This site poses a mixed chemical problem. The target offers a strand whose backbone can hydrogen-bond to a binder, and around it lie greasy side chains from a helix and a loop, a histidine and a lysine. A good binder has to satisfy the polar backbone while covering the nonpolar surface, and one loop must do most of both. The target is RNA 2',3'-cyclic phosphodiesterase from Cyanophyceae, and the binder is a nanobody. All structures and affinity labels here are predictions drawn from scoring modeled interfaces; nothing was measured.

Target sequence: MRLFVGIFPSASMQKQLYQKADDWCGKLKTKVRLIPPPLLHLTLKFIGNVEKRRMEEVKRAFLAGVGRFSSISFQTQQIMLFPSPSQPRLVAVAIQDNPQLDSAFQFFDSAFTDFGVKSDKRPFRPHITVARSRYWQRETIQPSFFSLIEPITSISLVQSQLTPHGSVYTILESIPVDI

Starting nanobody sequence: QVQLVESGGGLVQAGGSLRLSCAASGRTFSIGAVGWFRQAPGKEREIVGAITWSGDTTYYADSVRGRVTISRDYAQNTVYLQMNSLKPEDTAVYYCAAISPNIIAGYYPEELFAYWGQGTQVTVSS

Computed backbone of the complex, before any changes:
């Protein structure tokens, strides 16, 4: 099973992110595929492929986060070519760093070190992928700064399945983020 | 368990309108989205459209776009399919179906729908 730990913004914020992506990506020379609003999310930890026999172990490790998170918010920074304009792989909305979001990242990064594909040690760069492309043209577009803020209400353990029509996510577990 | 019951089917003249209802009961917190499907005689069942249980997102198939509206009544746990400008080719058994709230997708294949109603017949005469 292909798994990650993620945060889904509200439907209202997902619509706003999609509108921003549609407007900004409309200025690209590269043809991109916009991510549908329900699929927009921030990934805290990519776990990777995990055998079904280990799923209870994964769920217990995830649920150890119950009661540990409060007062976390999204705040958007900019929409940009990610990871960089010189080597774009996708279009992302960058999320501003904050200590509470970093703490959540560190907790799940530690909790899942020995499951699936090991993560590298690169710094956490919180972002929401809003568009993808197979082929990138040279782009001179500048990032666009904008500020949308909302509180995070839950963190989810998610199964990801790729189908011919796109991704399907199954929420396996959720834990609350207290106000 | 979720139970879904369609109503409002019947005979209507071409060019007319009809509103179908899908009443949900039981564990309605187990609903993430509701879809309307139809199956004409001798054809595969096809999606007509869908609405999230929150009511904030709708989807419509190209074959009916501009002629149908899906809406929700929160007080009665009911989803409506309003069909206008009906054609004889709209004759079918119409089904409502629901996706579990833990499934998130950008599209609505029949295979994602876990709960199904029994269907209501719509007949459009020329």
């Amino acid at each position: 099973m292909r798994l990650f730990v993620g945060i889904f913004p509200s439907a209202s914020m997902q619509k706003q992110l999609y509108q921003k992506a549609d407007d900004w990506c409309g200025k690209l020379k590269t043809k991109v595929r916009l991510i549908p609003p329900p699929l927009l999310h921030l990934t805290l930890k990519f776990i990777g492929n995990v055998e079904k026999r280990r799923m209870e172990e994964v769920k217990r490790a995830f649920l150890a986060g119950v009661g540990r998170f409060s007062s976390i918010s999204f705040q958007t920074q900019q929409i940009m070519l990610f990871p960089s304009p010189s080597q774009p792989r996708l279009v992302a909305v960058a999320i501003q760093d904050n200590p509470q979001l970093d703490s959540a990242f560190q907790f799940f990064d530690s909790a899942f070190t020995d499951f699936g594909v090991k993560s590298d040690k690169r710094p956490f760069r919180p972002h929401i992928t809003v568009a993808r492309s197979r082929y990138w043209q040279r782009e001179t577009i500048q990032p666009s700064f904008f500020s949308l803020i909302e509180p995070i209400t839950s963190i989810s353990l998610v199964q990801s399945q790729l189908t011919p029509h796109g991704s399907v996510y199954t929420i396996l577990e959720s834990i609350p983020v207290d106000i | 368990q979720v139970q879904l019951v369609e109503s409002g089917g019947g005979l209507v003249q071409a060019g007319g309108s009809l509103r179908l209802s899908c009443a949900a009961s039981g564990r309605t917190f187990s609903i993430g989205a509701v879809g309307w499907f139809r199956q004409a005689p001798g054809k595969e069942r096809e999606i007509v459209g869908a609405i999230t249980w929150s009511g904030d997102t709708t989807y419509y198939a190209d074959s009916v776009r501009g002629r149908v509206t899906i809406s929700r009544d929160y007080a009665q746990n009911t989803v409506y399919l309003q069909m206008n400008s009906l054609k004889p080719e709209d004759t079918a058994v119409y089904y409502c179906a629901a996706i579990s709230p833990n499934i998130i997708a950008g599209y609505y294949p029949e295979e994602l729908f876990a709960y199904w109603g029994q269907g209501t017949q719509v007949t459009v005469s020329s």

Residues are numbered sequentially along each chain, not by an antibody scheme. In the starting model, CDR3 of the binder dominated the interface. N102 paired backbone to backbone with target I171, and its side chain also hydrogen-bonded to that residue's backbone. I103 lay against target T170. I104 covered target F8, P38 and I171 while its backbone paired with Y169. Y107 hydrogen-bonded to target T163 and rested on H165 and V168. Outside CDR3, the backbone of D56 in CDR2 hydrogen-bonded to target K15. This design was the first incumbent.

The first step tested I103F, in the middle of CDR3, where the isoleucine had rested on target T170. Predicted affinity was much lower, and the incumbent stayed. The model gave no reliable placement for the variant, so its contacts cannot be described. The larger, flat aromatic ring probably suited the space beside T170 less well than the compact isoleucine.

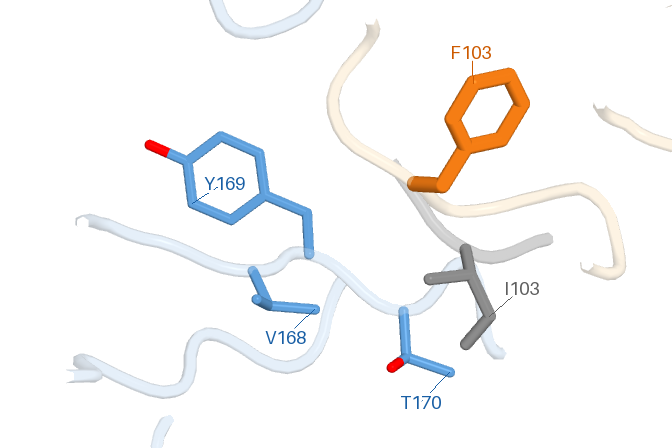
Close-up of I103F, with the variant laid onto the earlier design's pose, the old side chain in gray, the new one in orange and target residues V168, Y169 and T170 in blue. Dashes in these pictures mark polar contacts in a single prediction; the text goes by what most predictions agree on, which may be fewer bonds.

Next came A105P, two positions further along CDR3. The alanine had made only slight contact with target P38, L39, S167 and V168. Predicted affinity was much lower, so the incumbent was kept, and again no dependable pose emerged. Proline restricts the backbone, which may have disturbed the loop's shape.

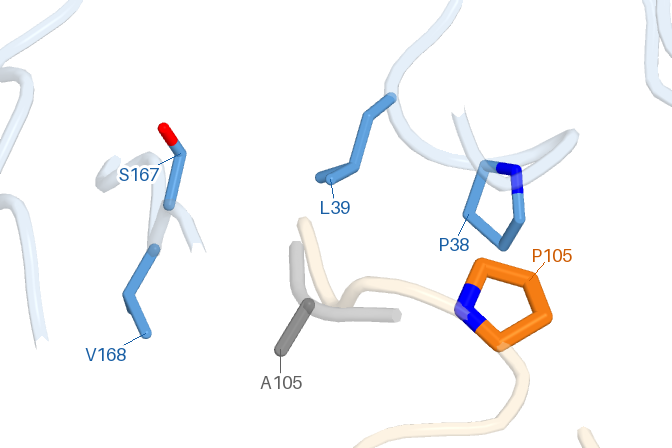
Close-up of A105P, with the variant laid onto the earlier design's pose and target residues P38, L39, S167 and V168 drawn.

The third step joined two mutations, D56S/N102V. D56 had bonded to target K15 through its own backbone, while N102 had used both backbone and side chain on I171. The pair left predicted affinity much lower than the incumbent's, which was retained, and the modeled interface was too uncertain to read. Valine cannot replace the side-chain hydrogen bond of N102, a likely part of the loss, but the two mutations were not separated.

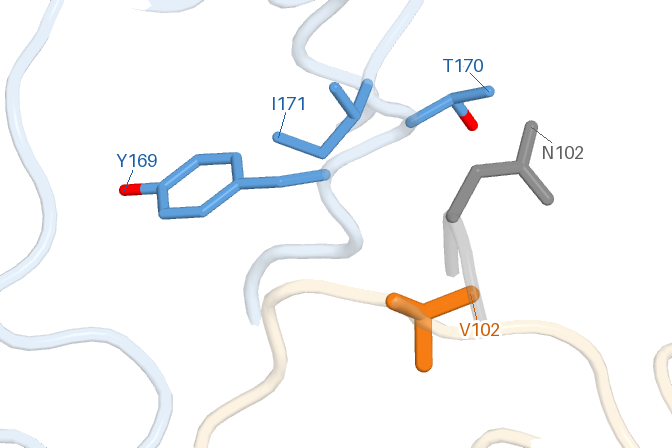
Close-up of N102V, with the variant laid onto the earlier design's pose and target residues Y169, T170 and I171 drawn.

I103Y returned to the isoleucine that lay on target T170, this time offering a ring with a hydroxyl group. Predicted affinity was much lower than for the unchanged incumbent. The binding pose was not trustworthy, so no new contacts can be listed. As with phenylalanine, the bulk of an aromatic side chain is the simplest suspect, and the added polar group did not rescue it.

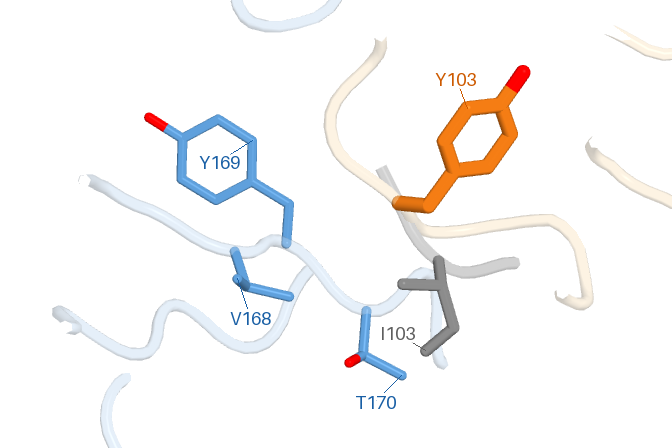
Close-up of I103Y, with the variant laid onto the earlier design's pose and target residues V168, Y169 and T170 drawn.

G106I replaced a glycine in CDR3 that had only brushed target P36, L39 and S167. Predicted affinity was essentially unchanged, and the incumbent was not replaced. I106 now lay firmly against target P36, P38 and L39, and the neighboring A105 settled on V168. A greasy side chain suits that nonpolar patch, yet the contacts do not show why the extra coverage brought no predicted gain.

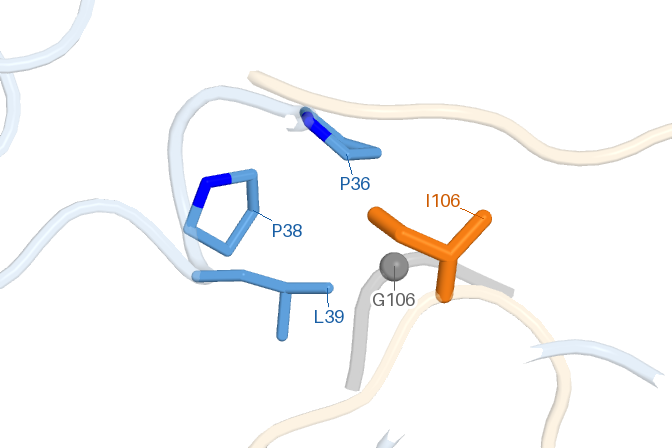
Close-up of G106I, with target residues P36, P38 and L39 drawn.

A105I enlarged the alanine that had grazed target P38, L39, S167 and V168. Its predicted affinity was lower, leaving the incumbent in place. I105 did gain a firm contact with target V168, but I103 lost its contact with T170. The larger side chain may therefore have won one nonpolar contact at the expense of another.

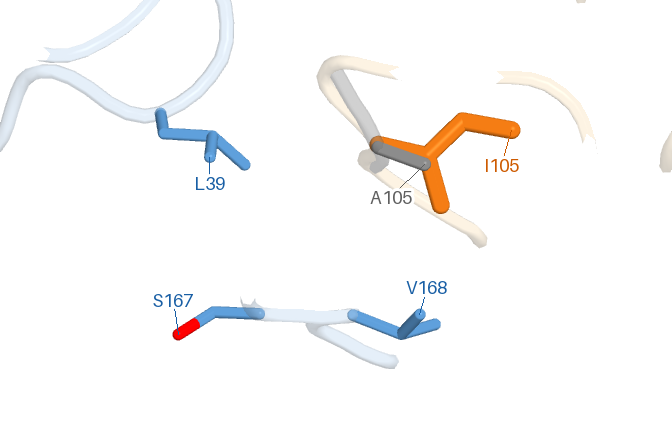
Close-up of A105I, with target residues L39, S167 and V168 drawn.

The seventh step combined I103R/Y107W. In the incumbent, I103 covered target T170, while Y107 hydrogen-bonded to T163 and rested on H165 and V168. Much lower predicted affinity followed, and the incumbent remained. No contacts could be assigned with confidence. Arginine put a long, charged group where a compact nonpolar one had been, a plausible source of trouble, although the tryptophan may have contributed too.

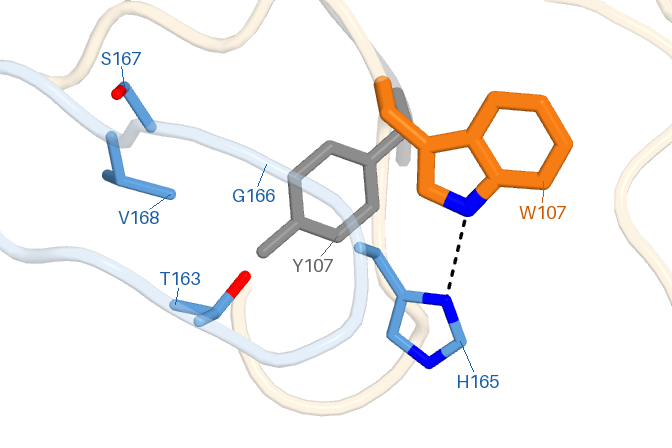
Close-up of Y107W, with target residues T163, H165, G166, S167 and V168 drawn.

P109T changed a CDR3 proline that had no steady contact with the target. Predicted affinity was higher, and this variant became the incumbent. T109 now rested against target H165. Threonine is small and carries both a methyl and a hydroxyl group, so it could plausibly add a modest contact there without crowding.

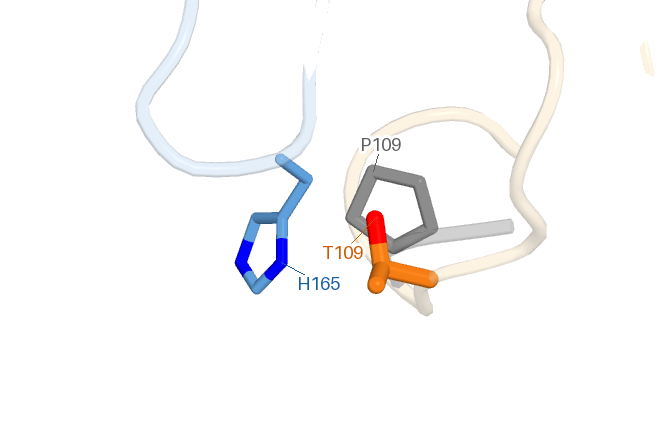
Close-up of P109T, with target residue H165 drawn.

N102R, tested on the incumbent carrying T109, altered the asparagine that bonded to target I171 through backbone and side chain alike. Predicted affinity was about level, so the incumbent held. R102 kept the backbone pairing and the contact with I171, and its side chain hydrogen-bonded to the backbone of both I171 and L172. The longer polar side chain evidently could do asparagine's job in the model, but its added reach gave no clear advantage by itself.

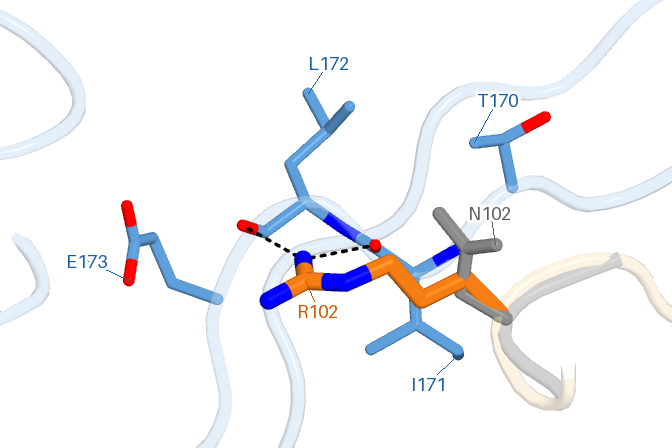
Close-up of N102R, with target residues T170, I171, L172 and E173 drawn.

G106A/Y107H altered two adjacent residues. G106 had only grazed target P36, L39 and S167; Y107 hydrogen-bonded to T163 and covered H165, G166 and V168. Predicted affinity was higher, and the double mutant became the incumbent. A106 now sat against P36 and L39, H107 kept only its contact with H165, and I104 gained one with Y169. Alanine's small nonpolar side chain may have helped cover the greasy patch, but the gain cannot be assigned to either mutation.

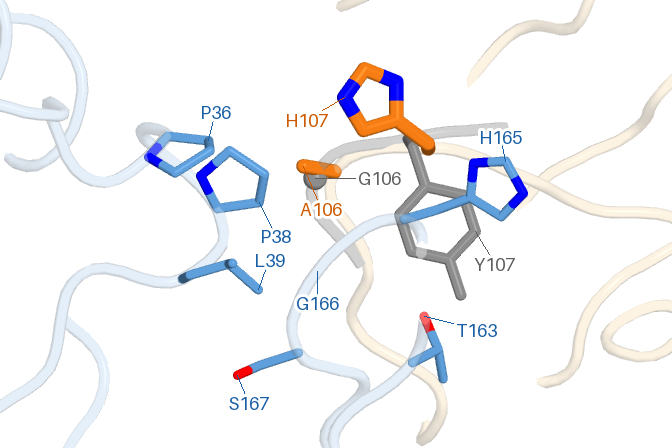
Close-up of G106A/Y107H, with target residues P36, P38, L39, T163, H165, G166 and S167 drawn.

I103E/I104L followed. I103 had covered target T170, and I104 had covered F8, P38, Y169 and I171 while pairing with Y169 through its backbone. Predicted affinity was much lower; the incumbent was unchanged. The model could not place this variant reliably. Glutamate brought a negative charge to a position held by a nonpolar side chain, which probably hurt, though the share due to leucine is unknown.

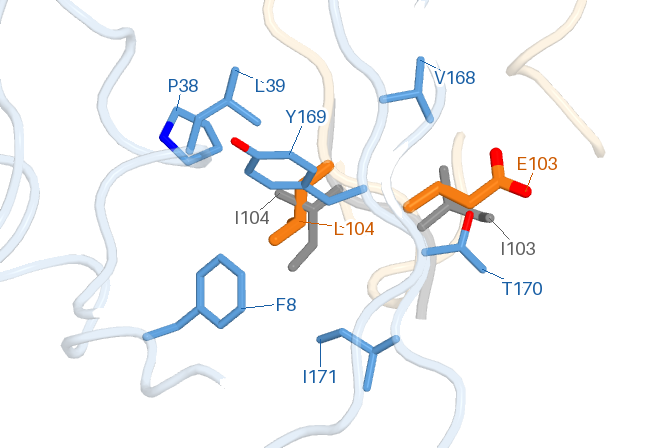
Close-up of I103E/I104L, with target residues F8, P38, L39, V168, Y169, T170 and I171 drawn.

The next pair was I103L/A106K. I103 had rested on target T170 and A106 on P36 and L39. The result was much lower predicted affinity, with the incumbent retained and no secure pose to interpret. Lysine's charge would be poorly matched to the nonpolar P36 and L39, but the leucine changed at the same time and could also be at fault.

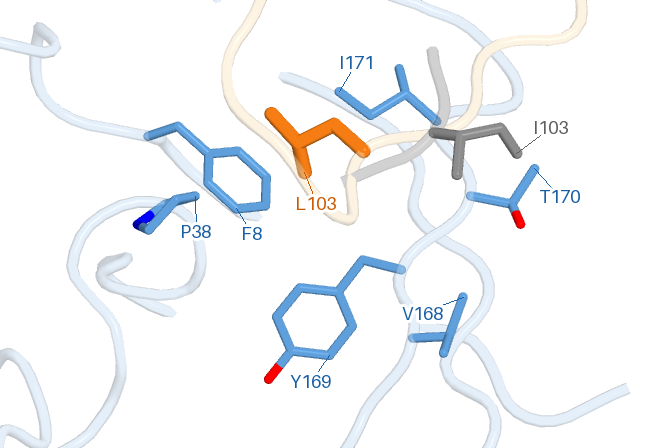
Close-up of I103L, with target residues F8, P38, V168, Y169, T170 and I171 drawn.

I99R/N102R came next. I99, near the start of CDR3, had no steady target contact, whereas N102 had its backbone and side-chain bonds to I171. Predicted affinity was higher, making this pair the incumbent. R99 still made no steady contact. R102 again reached the backbone of I171 and L172, and H107 gained a hydrogen bond to the backbone of H165 and a contact with G166. These added polar links may explain the gain. N102R had been neutral alone, but on an earlier incumbent, so the contribution of R99 remains unresolved.

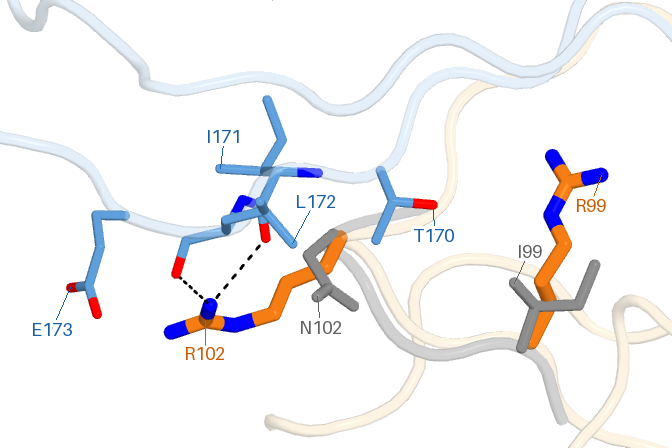
Close-up of I99R/N102R, with target residues T170, I171, L172 and E173 drawn.

I103P/A105G altered the residue resting on target T170 and the alanine grazing P38, L39, S167 and V168. Predicted affinity was much lower, so the incumbent stood. Its contacts could not be modeled with confidence. Proline stiffens a backbone and glycine loosens it, so a disturbed loop is a reasonable inference, with the blame undivided.

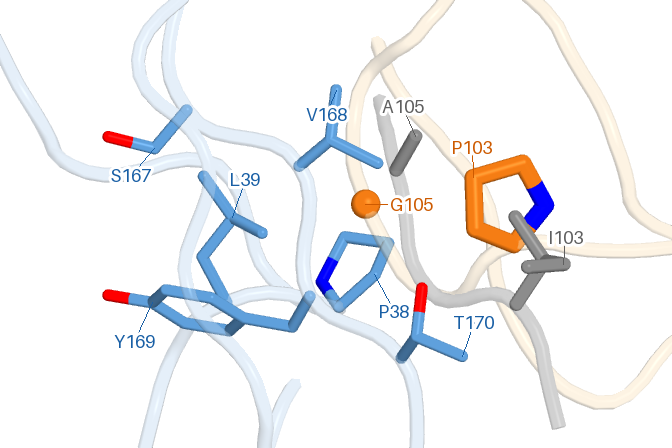
Close-up of I103P/A105G, with target residues P38, L39, S167, V168, Y169 and T170 drawn.

R102Y/I104V changed two anchors. R102 had bonded to the backbone of target I171 and L172, and I104 had covered F8, P38, Y169 and I171. Predicted affinity was lower, and the incumbent was kept. Both backbone pairings survived, but Y102 lost the side-chain hydrogen bonds and V104 lost contact with F8. Less polar bonding and less nonpolar coverage fit the decline, though their separate effects are unknown.

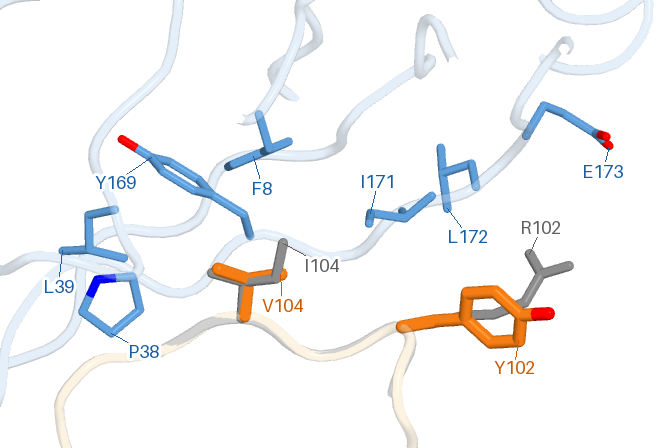
Close-up of R102Y/I104V, with target residues F8, P38, L39, Y169, I171, L172 and E173 drawn.

The best design overall was therefore the one carrying I99R, N102R, G106A, Y107H and P109T. Its predicted affinity was much higher than that of the starting nanobody, and its interface was modeled with confidence.

Best nanobody sequence: QVQLVESGGGLVQAGGSLRLSCAASGRTFSIGAVGWFRQAPGKEREIVGAITWSGDTTYYADSVRGRVTISRDYAQNTVYLQMNSLKPEDTAVYYCAARSPRIIAAHYTEELFAYWGQGTQVTVSS

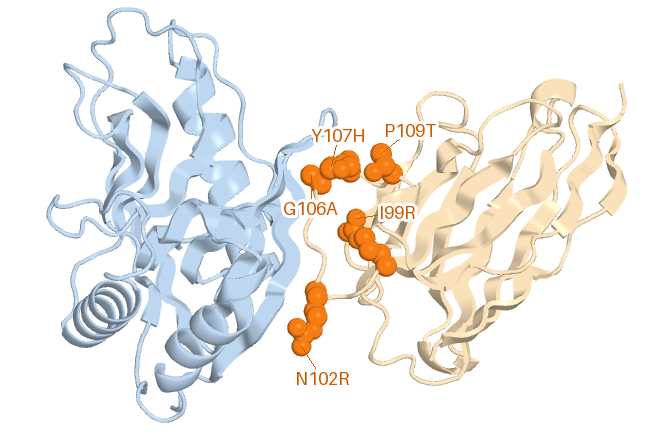
The whole final complex, with the target in pale blue, the binder in pale orange and the side chains that differ from the start shown as orange spheres.

For this target, the predictions favor a CDR3 that pairs with the strand at Y169 and I171 and fills the nonpolar surface beside it. Position 102 wants a polar side chain that can hydrogen-bond to the target backbone: asparagine and arginine both served, while valine and tyrosine appeared only in weaker double mutants. Position 103 favors isoleucine on T170. Phenylalanine and tyrosine each failed there alone in the predictions, and arginine, glutamate, leucine and proline all came in pairs that fared badly. Position 104 also favors isoleucine, which covers F8, P38, Y169 and I171, though its replacements were never tested alone.

Position 105 is best left as alanine, since proline and isoleucine were both predicted to weaken binding. At 106, a small nonpolar residue suits P36; isoleucine was neutral, and lysine is a doubtful choice. Histidine at 107 and threonine at 109 serve the H165 area, with the evidence for threonine cleaner because it was tested alone. Arginine at 99 belongs to the best design, but no direct contact explains its role. Above all, the predictions advise against bulk, charge or backbone-altering residues in the center of this loop.